# Side-chain swaps in a nanobody against a Chloroflexota peptidase A2 domain

The surface covered by the nanobody consisted mostly of β-strands, bordered by loops and a short stretch of helix. It belonged to a peptidase A2 domain-containing protein from Chloroflexota, and it offered a mixture of hydrophobic side chains, charged groups and accessible backbone.

Target sequence: MSISFSYDSNYQPGAPVVEVTIRRRSEMLLTALIDTGADACILPIDILMEIGAVYLETRQLYGITGHTLSVNLYLLEVQIGPHRMPGIRAVAAKPGAEAILGRDVLNQLILTLDGIAGTTEVS

Starting nanobody (VHH): QVQLVESGGGLVQAGGSLRLSCAASGFTSTVGVMAWYRQAPGKEREWVAAISLSQGIPKYADSVKGRFTISRDNAKNTVYLQMNSLKPEDTAVYYCYVDIGRRYWGQGTQVTVSA

Modelled complex:
């Protein structure tokens, strides 16, 4: 029940990018960067609209500098290989933004980030 | 520099078939998505089909399931869209799309399906 991805060498240094399916009314396959520093998944708003993700709420987040930021949360399912994670509340980002998998998804998985081999294993 | 070159579009009668090709260059990623989108006049661009670069697993929009097949020639970094049982509502400009962390679009190829 594991799936493996090579690091993306188009990043400098190489980065643990994975392929995910996101789903609500419809589904879409996309790439996303693994970011253990992110509390939540961050997805471009145009992609969220394309799959019909459901707006849930606007929430205030507190940054490192103490600034607050209003973010819009959307409900969807995220799937990596055989691992389906419904009920994900993703933060909407501007069109063209990088898709990021945060700990709301990552904490439901066993991840091996093997920087020497340049591979990510998800199980 | 990522470049996407679509080909294979044209005019076809309803019920006919076309095969689109997208030759991709300028990247060597083994993780990513190659896909086809289409845009009919006066409508928003819509997703048609996608294929995983790492796993080769295809996915399709409901409107084309059973009629369209996406495939990839890994050696040539080329993706194909076999379109069978074409309908007038399939008339659109078809765009090649690549997601390798950044997202890239081709210039498009016209498909016209006459009644």
């Amino acid at each position: 029940m594991s799936i493996s991805f090579s690091y993306d060498s188009n990043y400098q240094p190489g980065a643990p990018v994975v392929e995910v399916t996101i789903r609500r009314r419809s589904e879409m396959l996309l790439t996303a960067l693994i970011d253990t520093g992110a509390d939540a998944c961050i997805l471009p708003i145009d992609i969220l609209m394309e799959i019909g993700a459901v707006y849930l709420e606007t929430r205030q987040l507190y940054g490192i500098t103490g600034h607050t930021l209003s973010v819009n949360l959307y409900l969807l399912e995220v799937q990596i290989g055989p691992h389906r994670m419904p009920g994900i509340r993703a933060v909407a980002a501007k069109p063209g933004a990088e898709a990021i998998l945060g700990r709301d998804v990552l904490n439901q998985l066993i991840l091996t980030l093997d920087g020497i081999a340049g591979t990510t294993e998800v199980s | 520099q990522v470049q996407l070159v679509e080909s294979g579009g044209g005019l076809v009668q309803a019920g006919g078939s076309l095969r689109l090709s997208c030759a991709a260059s300028g990247f060597t990623s083994t993780v990513g998505v190659m896909a086809w989108y289409r845009q009919a006049p006066g409508k928003e661009r819509e997703w048609v089909a996608a294929i995983s670069l790492s796993q080769g697993i295809p996915k399709y929009a409901d409107s084309v399931k059973g009629r369209f097949t996406i495939s990839r020639d890994n050696a040539k970094n080329t993706v194909y869209l076999q379109m069978n049982s074409l309908k007038p509502e399939d008339t659109a400009v078809y765009y090649c799309y690549v997601d390798i962390g950044r997202r890239y679009w081709g210039q498009g190829t016209q498909v016209t399906v006459s009644a």

Every structure and every effect of a swap described here came from computation, not measurement. Residues are numbered sequentially along each chain, without an antibody numbering scheme.

In the starting model, CDR1 lay across target residues F5, S6, N10, V17 to E19, L29 and L30. CDR2 met the target's I3, F5, E19 and E27, while CDR3 reached its T31, I47 and A97. Framework Y37 hydrogen-bonded to target E50. This design served as the initial running best.

1. D99Y replaced a CDR3 aspartate that rested against target T31 and hydrogen-bonded to both its side chain and its backbone. The swap was computed to be unfavorable and was dropped. The tyrosine lay against target L30, T31 and I47 but made neither hydrogen bond, and binder R103 lost its bond to the backbone of target A97. A few contacts appeared elsewhere, including a salt bridge from binder E44 to target R25, but apparently did not make up for the aspartate.

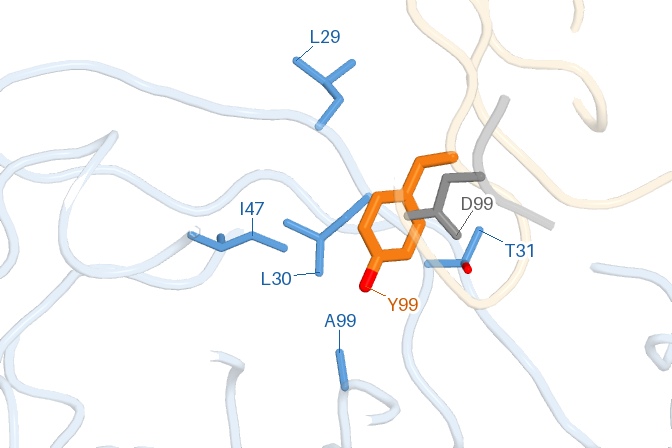
D99Y near target L29, L30, T31, I47 and A99, with the old side chain in gray, the new one in orange and target residues in blue. Each close-up shows one of several predicted models, with close polar atoms joined by dashes; the discussion ignores those that don't recur across predictions.

2. S52A removed a CDR2 hydroxyl that hydrogen-bonded to target E19. This variant was predicted to be strongly deleterious. The nanobody could no longer be placed reliably on the target, so there were no new contacts to read. Since alanine is essentially serine without the oxygen, the bond to the glutamate was probably an important anchor.

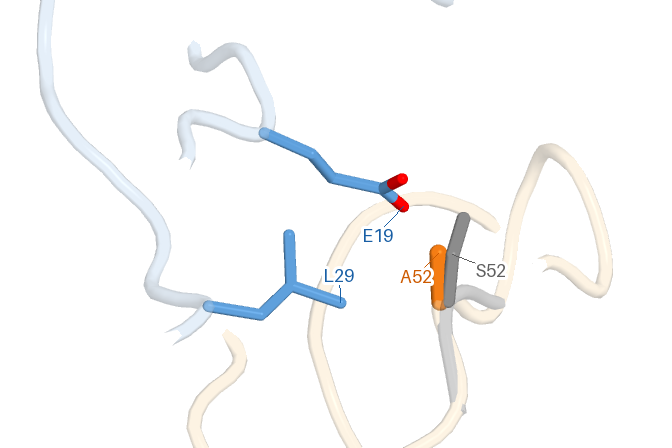
S52A, overlaid on the earlier design's pose, beside target E19 and L29.

3. K59G took away a CDR2 lysine that formed a salt bridge with target E27 while sitting near the like charge of target R23. The result was computed to be highly unfavorable, and no dependable binding mode emerged. Any relief from repulsion was presumably outweighed by the lost salt bridge, or by the extra backbone freedom that glycine brings.

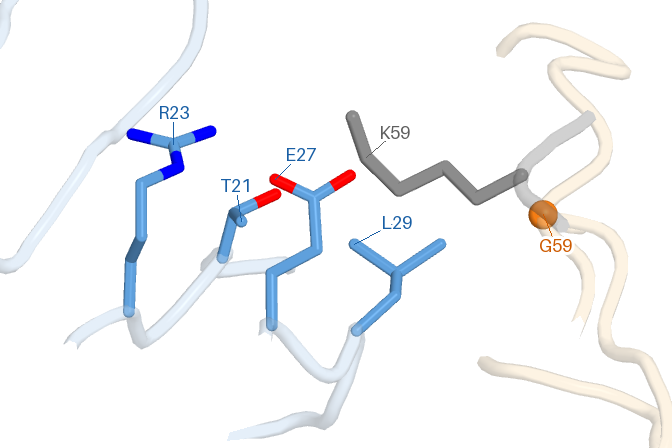
K59G with target T21, R23, E27 and L29.

4. G101Q added a side chain to a CDR3 glycine whose backbone hydrogen-bonded to target T31. The swap was predicted to be neutral and was not kept. The backbone bond survived, and the glutamine touched target Y11. Elsewhere, binder Q55 bonded to the backbone of target S4, and binder Y97 settled against target M28. There seemed to be room for a side chain here, although the added contacts brought no clear advantage.

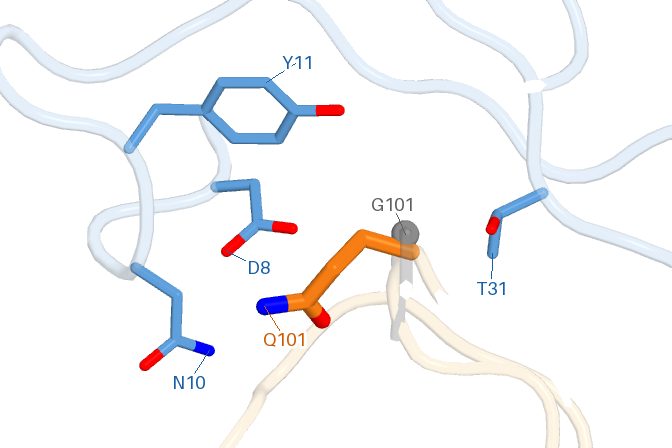
G101Q with target D8, N10, Y11 and T31.

5. V31R put arginine in place of a CDR1 valine nestled among target F5, S6, V17, V18 and E19. It was computed to be very unfavorable, leaving the geometry of the complex uncertain. Despite the acidic residues nearby, a long, charged side chain was probably a poor match for a snug, partly hydrophobic site.

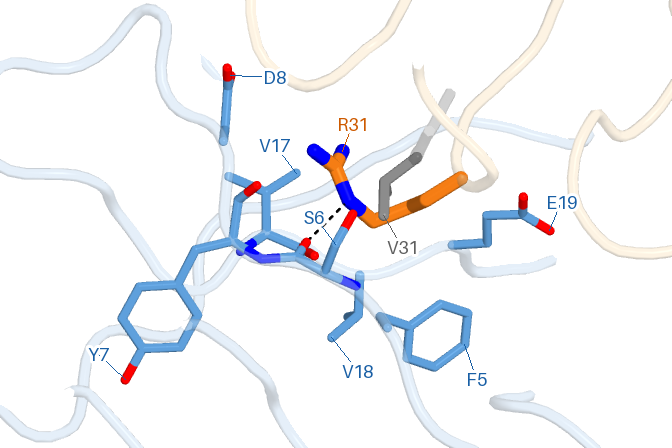
V31R among target F5 to D8 and V17 to E19.

6. V31R was next combined with Q55I, changing both that same valine and a CDR2 glutamine that leaned on target I3. The pair was predicted to be strongly deleterious, with no trustworthy placement on the target. The arginine alone had already produced such a result, so this variant said little about isoleucine at position 55.

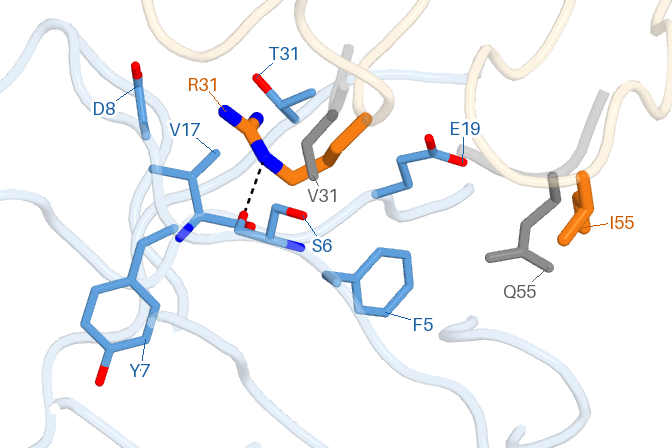
V31R and Q55I with target F5 to D8, V17, E19 and T31.

7. D99V exchanged the CDR3 aspartate that bonded to target T31 for a small, branched hydrophobic residue. The swap was computed to be highly unfavorable, and the model did not settle on an interface. Like tyrosine, valine lacks the carboxylate. It may have fared worse because it was also too short to reach compensating contacts such as target I47.

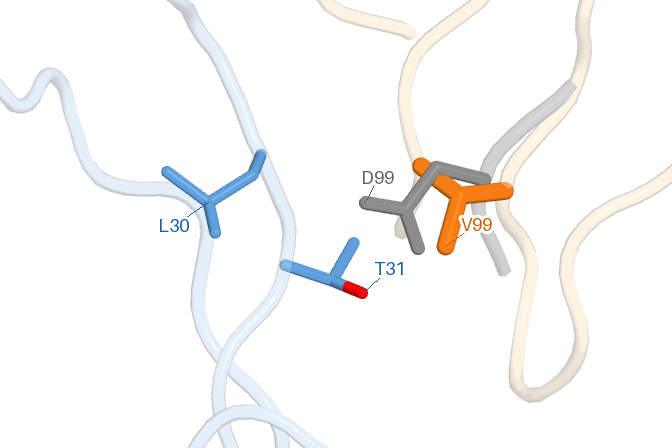
D99V, superposed on the earlier design's pose, next to target L30 and T31.

8. K59Y and R103Y introduced tyrosines into CDR2 and CDR3. The lysine had paired with target E27, while the arginine had lain against target I47 and bonded to the backbone of target A97. Together they were predicted to be severely deleterious, and no reliable complex was obtained. Removing two positive charges from beside a rather acidic surface was a plausible cause, but the swaps could not be judged separately.

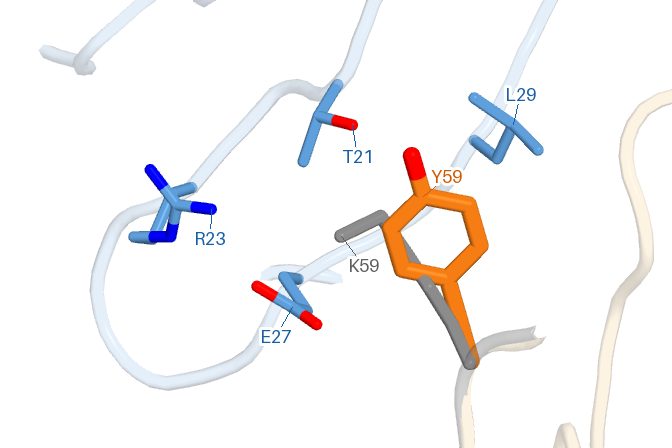
K59Y, laid onto the earlier design's pose, with target T21, R23, E27 and L29.

9. Y97W enlarged an aromatic residue at the base of CDR3 that had only grazed target M28. The swap was computed to be favorable, and this variant became the running best. The tryptophan made fuller contact with the methionine. Its broader ring probably closed a small gap, and methionine's flexible, sulfur-containing side chain generally sits well against aromatic faces.

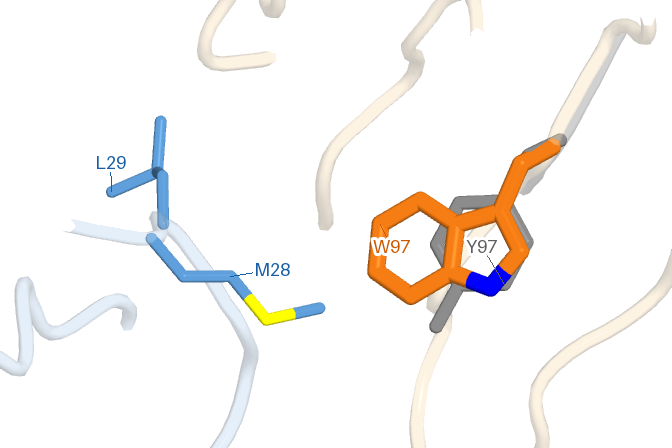
Y97W beside target M28 and L29.

10. D99N, made with W97 in place, turned the CDR3 aspartate into its neutral amide. The aspartate had touched target L30 and T31 and bonded to the side chain and backbone of the latter. The variant was predicted to be strongly deleterious. Asparagine kept all of those interactions, so the contacts did not explain the result. Taken with tyrosine and valine, it suggested that the negative charge itself mattered.

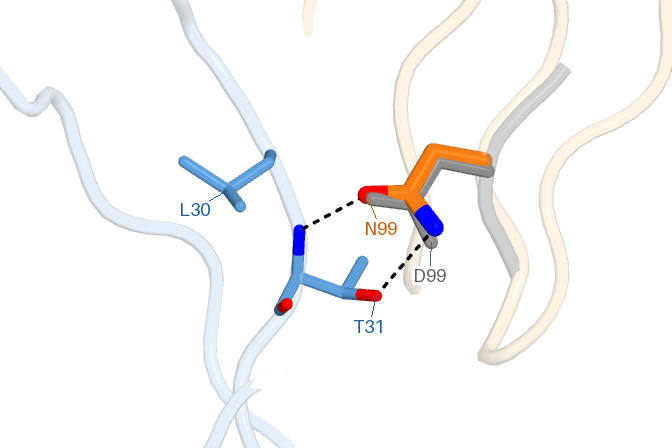
D99N against target L30 and T31.

11. L53I and P58K both changed CDR2, where the leucine had just brushed target E19 and the proline had no consistent target contact. The combination was predicted to be beneficial, and both swaps joined Y97W in the running best. The backbones of binder I53 and Q55 now hydrogen-bonded to target E19, and binder S52 pressed against it, although binder S54 lost its side-chain bond there. Binder Q55 also traded contact with target I3 for F5, while K58 still had no steady partner. The loop seemed to have reseated around the glutamate, but neither swap could be credited alone.

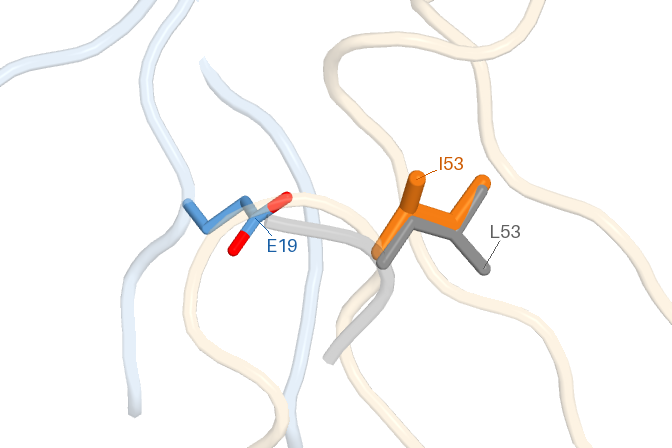
L53I next to target E19.

12. G32S and I100R altered a CDR1 glycine whose backbone bonded to target E19 and a CDR3 isoleucine in glancing contact with target D8, N10, Y11 and T31. This variant was computed to be very unfavorable, and its position on the target was unresolved. The serine might have crowded the backbone's approach to the glutamate, or the arginine might have fitted poorly; either could have been responsible.

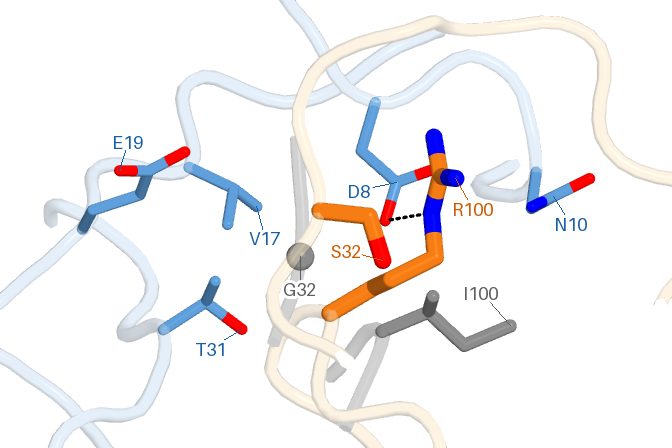
G32S and I100R with target D8, N10, V17, E19 and T31.

13. G32I changed only that glycine, placing a bulky side chain where the CDR1 backbone met target E19. It was predicted to be severely deleterious, again without a credible binding mode. Both variants at this position were consistent with a need for glycine, whether for its small size or for the backbone angles it allows.

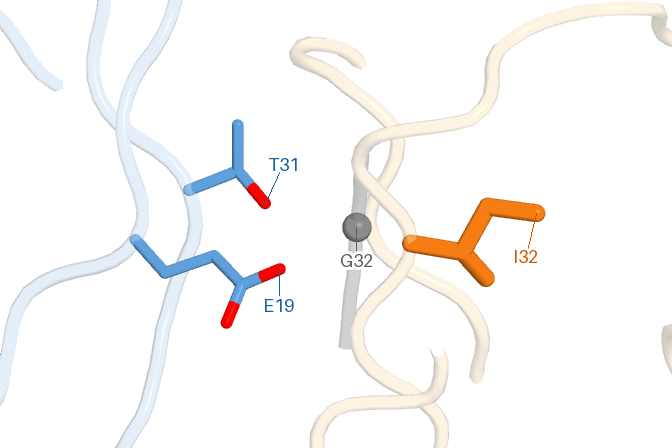
G32I with target E19 and T31.

14. R103V shortened the CDR3 arginine that lay along target I47 and bonded to the backbone of target A97. The swap was computed to be highly unfavorable, and no well-defined interface remained. Valine has neither the reach, the hydrogen-bond donors nor the charge of arginine, and any of these might have helped secure this edge of the site.

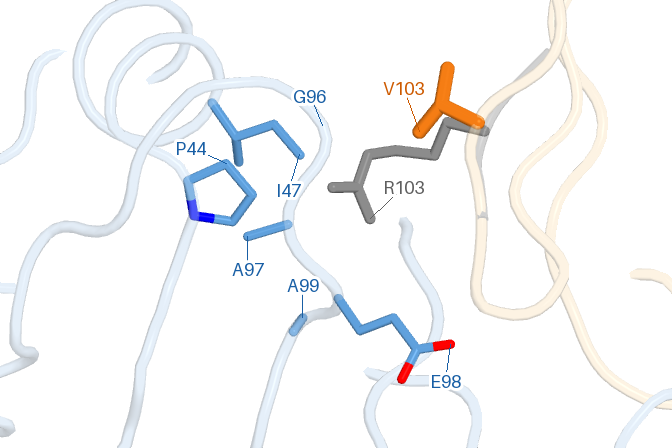
R103V, overlaid on the earlier design's pose, with target P44, I47 and G96 to A99.

15. T30S and V31T made two conservative changes in CDR1. The threonine had lightly touched target S6, Y7 and E19, and the valine had sat against target F5 and V17 to E19. The pair was predicted to be deleterious. Binder S30 stayed peripheral, while binder T31 kept the valine's neighbors and added a bond to the backbone of target S6. CDR2 gained hydrogen bonds too, but binder T28 lost its bond to target N10, and binder D99 and G101 gave up existing bonds to target T31, even as D99 formed another through its backbone. That rearrangement may have cost more than it returned, though neither swap was isolated.

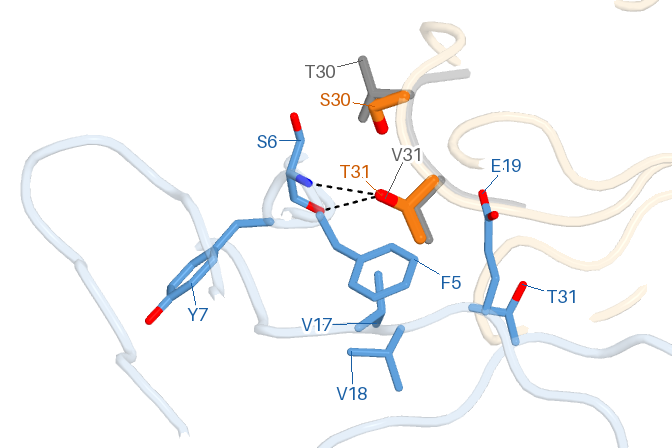
T30S and V31T with target F5 to Y7, V17 to E19 and T31.

16. S52A and S54G removed two CDR2 hydroxyls. Binder S52 had touched and hydrogen-bonded to target E19, while S54 had bonded to it through the backbone and rested on target F5. The variant was computed to be strongly unfavorable and could not be positioned with any certainty. S52A had done similar damage in the starting design and was probably sufficient here, leaving the effect of the glycine unknown.

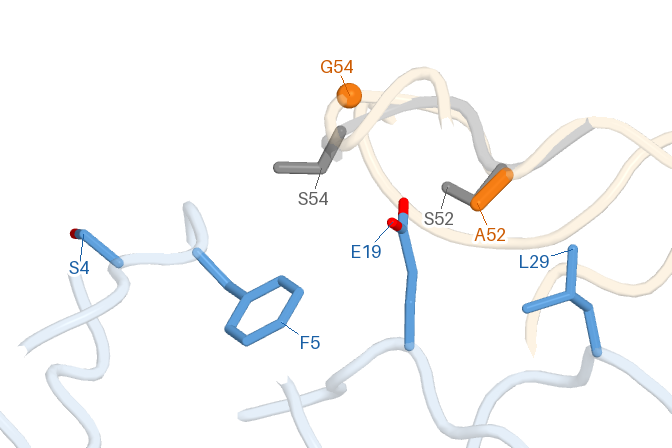
S52A and S54G, superposed on the earlier design's pose, with target S4, F5, E19 and L29.

17. Q55N trimmed one methylene from a CDR2 glutamine that bonded to the backbone of target S4, touched target F5 and used its own backbone to bond to target E19. The swap was predicted to be deleterious. Asparagine lost these interactions and only skimmed target I3. Binder S52 and I53 also lost contacts with target E19, as did binder I57 with target L29, although binder S54 regained its side-chain bond to E19 and binder V31 reached target D8. The shorter amide probably could not span the distance to the target strand, letting the loop shift.

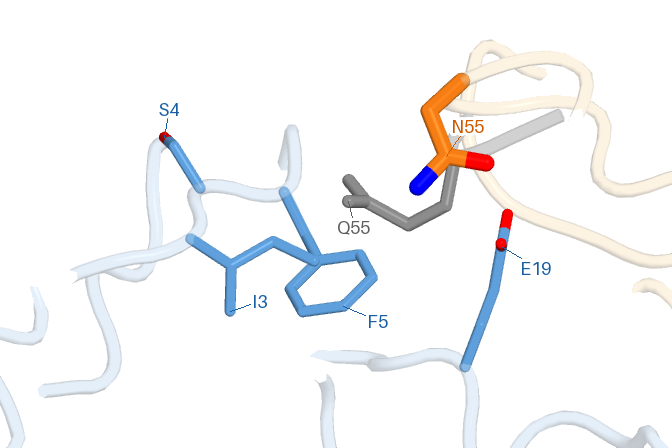
Q55N near target I3, S4, F5 and E19.

18. V33I added one carbon to a CDR1 valine that lay against target L29 and L30. The swap was computed to be favorable and was carried into the running best. Isoleucine retained both leucine contacts and also reached target E19, while binder D99 lost its contact with target L30. The larger side chain likely filled spare space while preserving valine's branched, hydrophobic character.

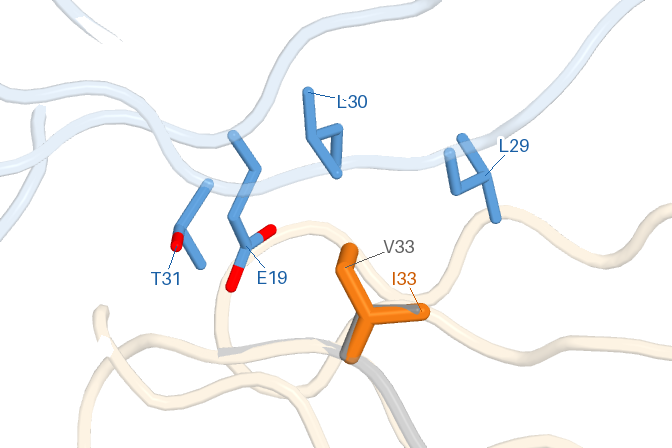
V33I with target E19, L29, L30 and T31.

The best design overall carried V33I, L53I, P58K and Y97W. It was computed to be far more favorable than the starting nanobody, and its interface was modelled with confidence.

Final sequence: QVQLVESGGGLVQAGGSLRLSCAASGFTSTVGIMAWYRQAPGKEREWVAAISISQGIKKYADSVKGRFTISRDNAKNTVYLQMNSLKPEDTAVYYCWVDIGRRYWGQGTQVTVSA

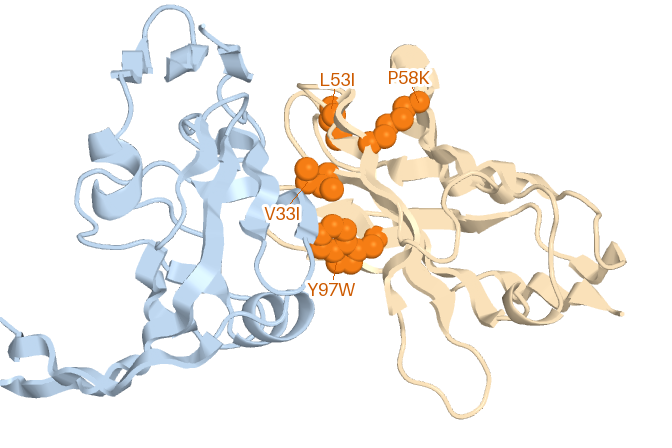
The whole final complex, with the target in pale blue, the binder in pale orange and the side chains that differ from the start as orange spheres.

The predictions favored a binder that surrounded target E19 with hydrogen bonds, from the hydroxyl of S52 and the backbones of G32, I53, S54 and Q55. Around that center they preferred compact hydrophobic side chains: valine at binder position 31 against target V17 and V18, and isoleucine at 33 against target L29 and L30. Tryptophan at 97 suited target M28, and glutamine at 55 had the length to reach the backbone of target S4. Three charged binder residues were best left in place: D99 at target T31, K59 at target E27 and R103 at the backbone of target A97.

The predictions argued against adding bulk at binder position 32, putting arginine at 31, removing the hydroxyl at 52, shortening 55, or giving up the charged side chains at 59, 99 and 103. The predicted gains came from variants that kept those anchors and adjusted the fit beside them.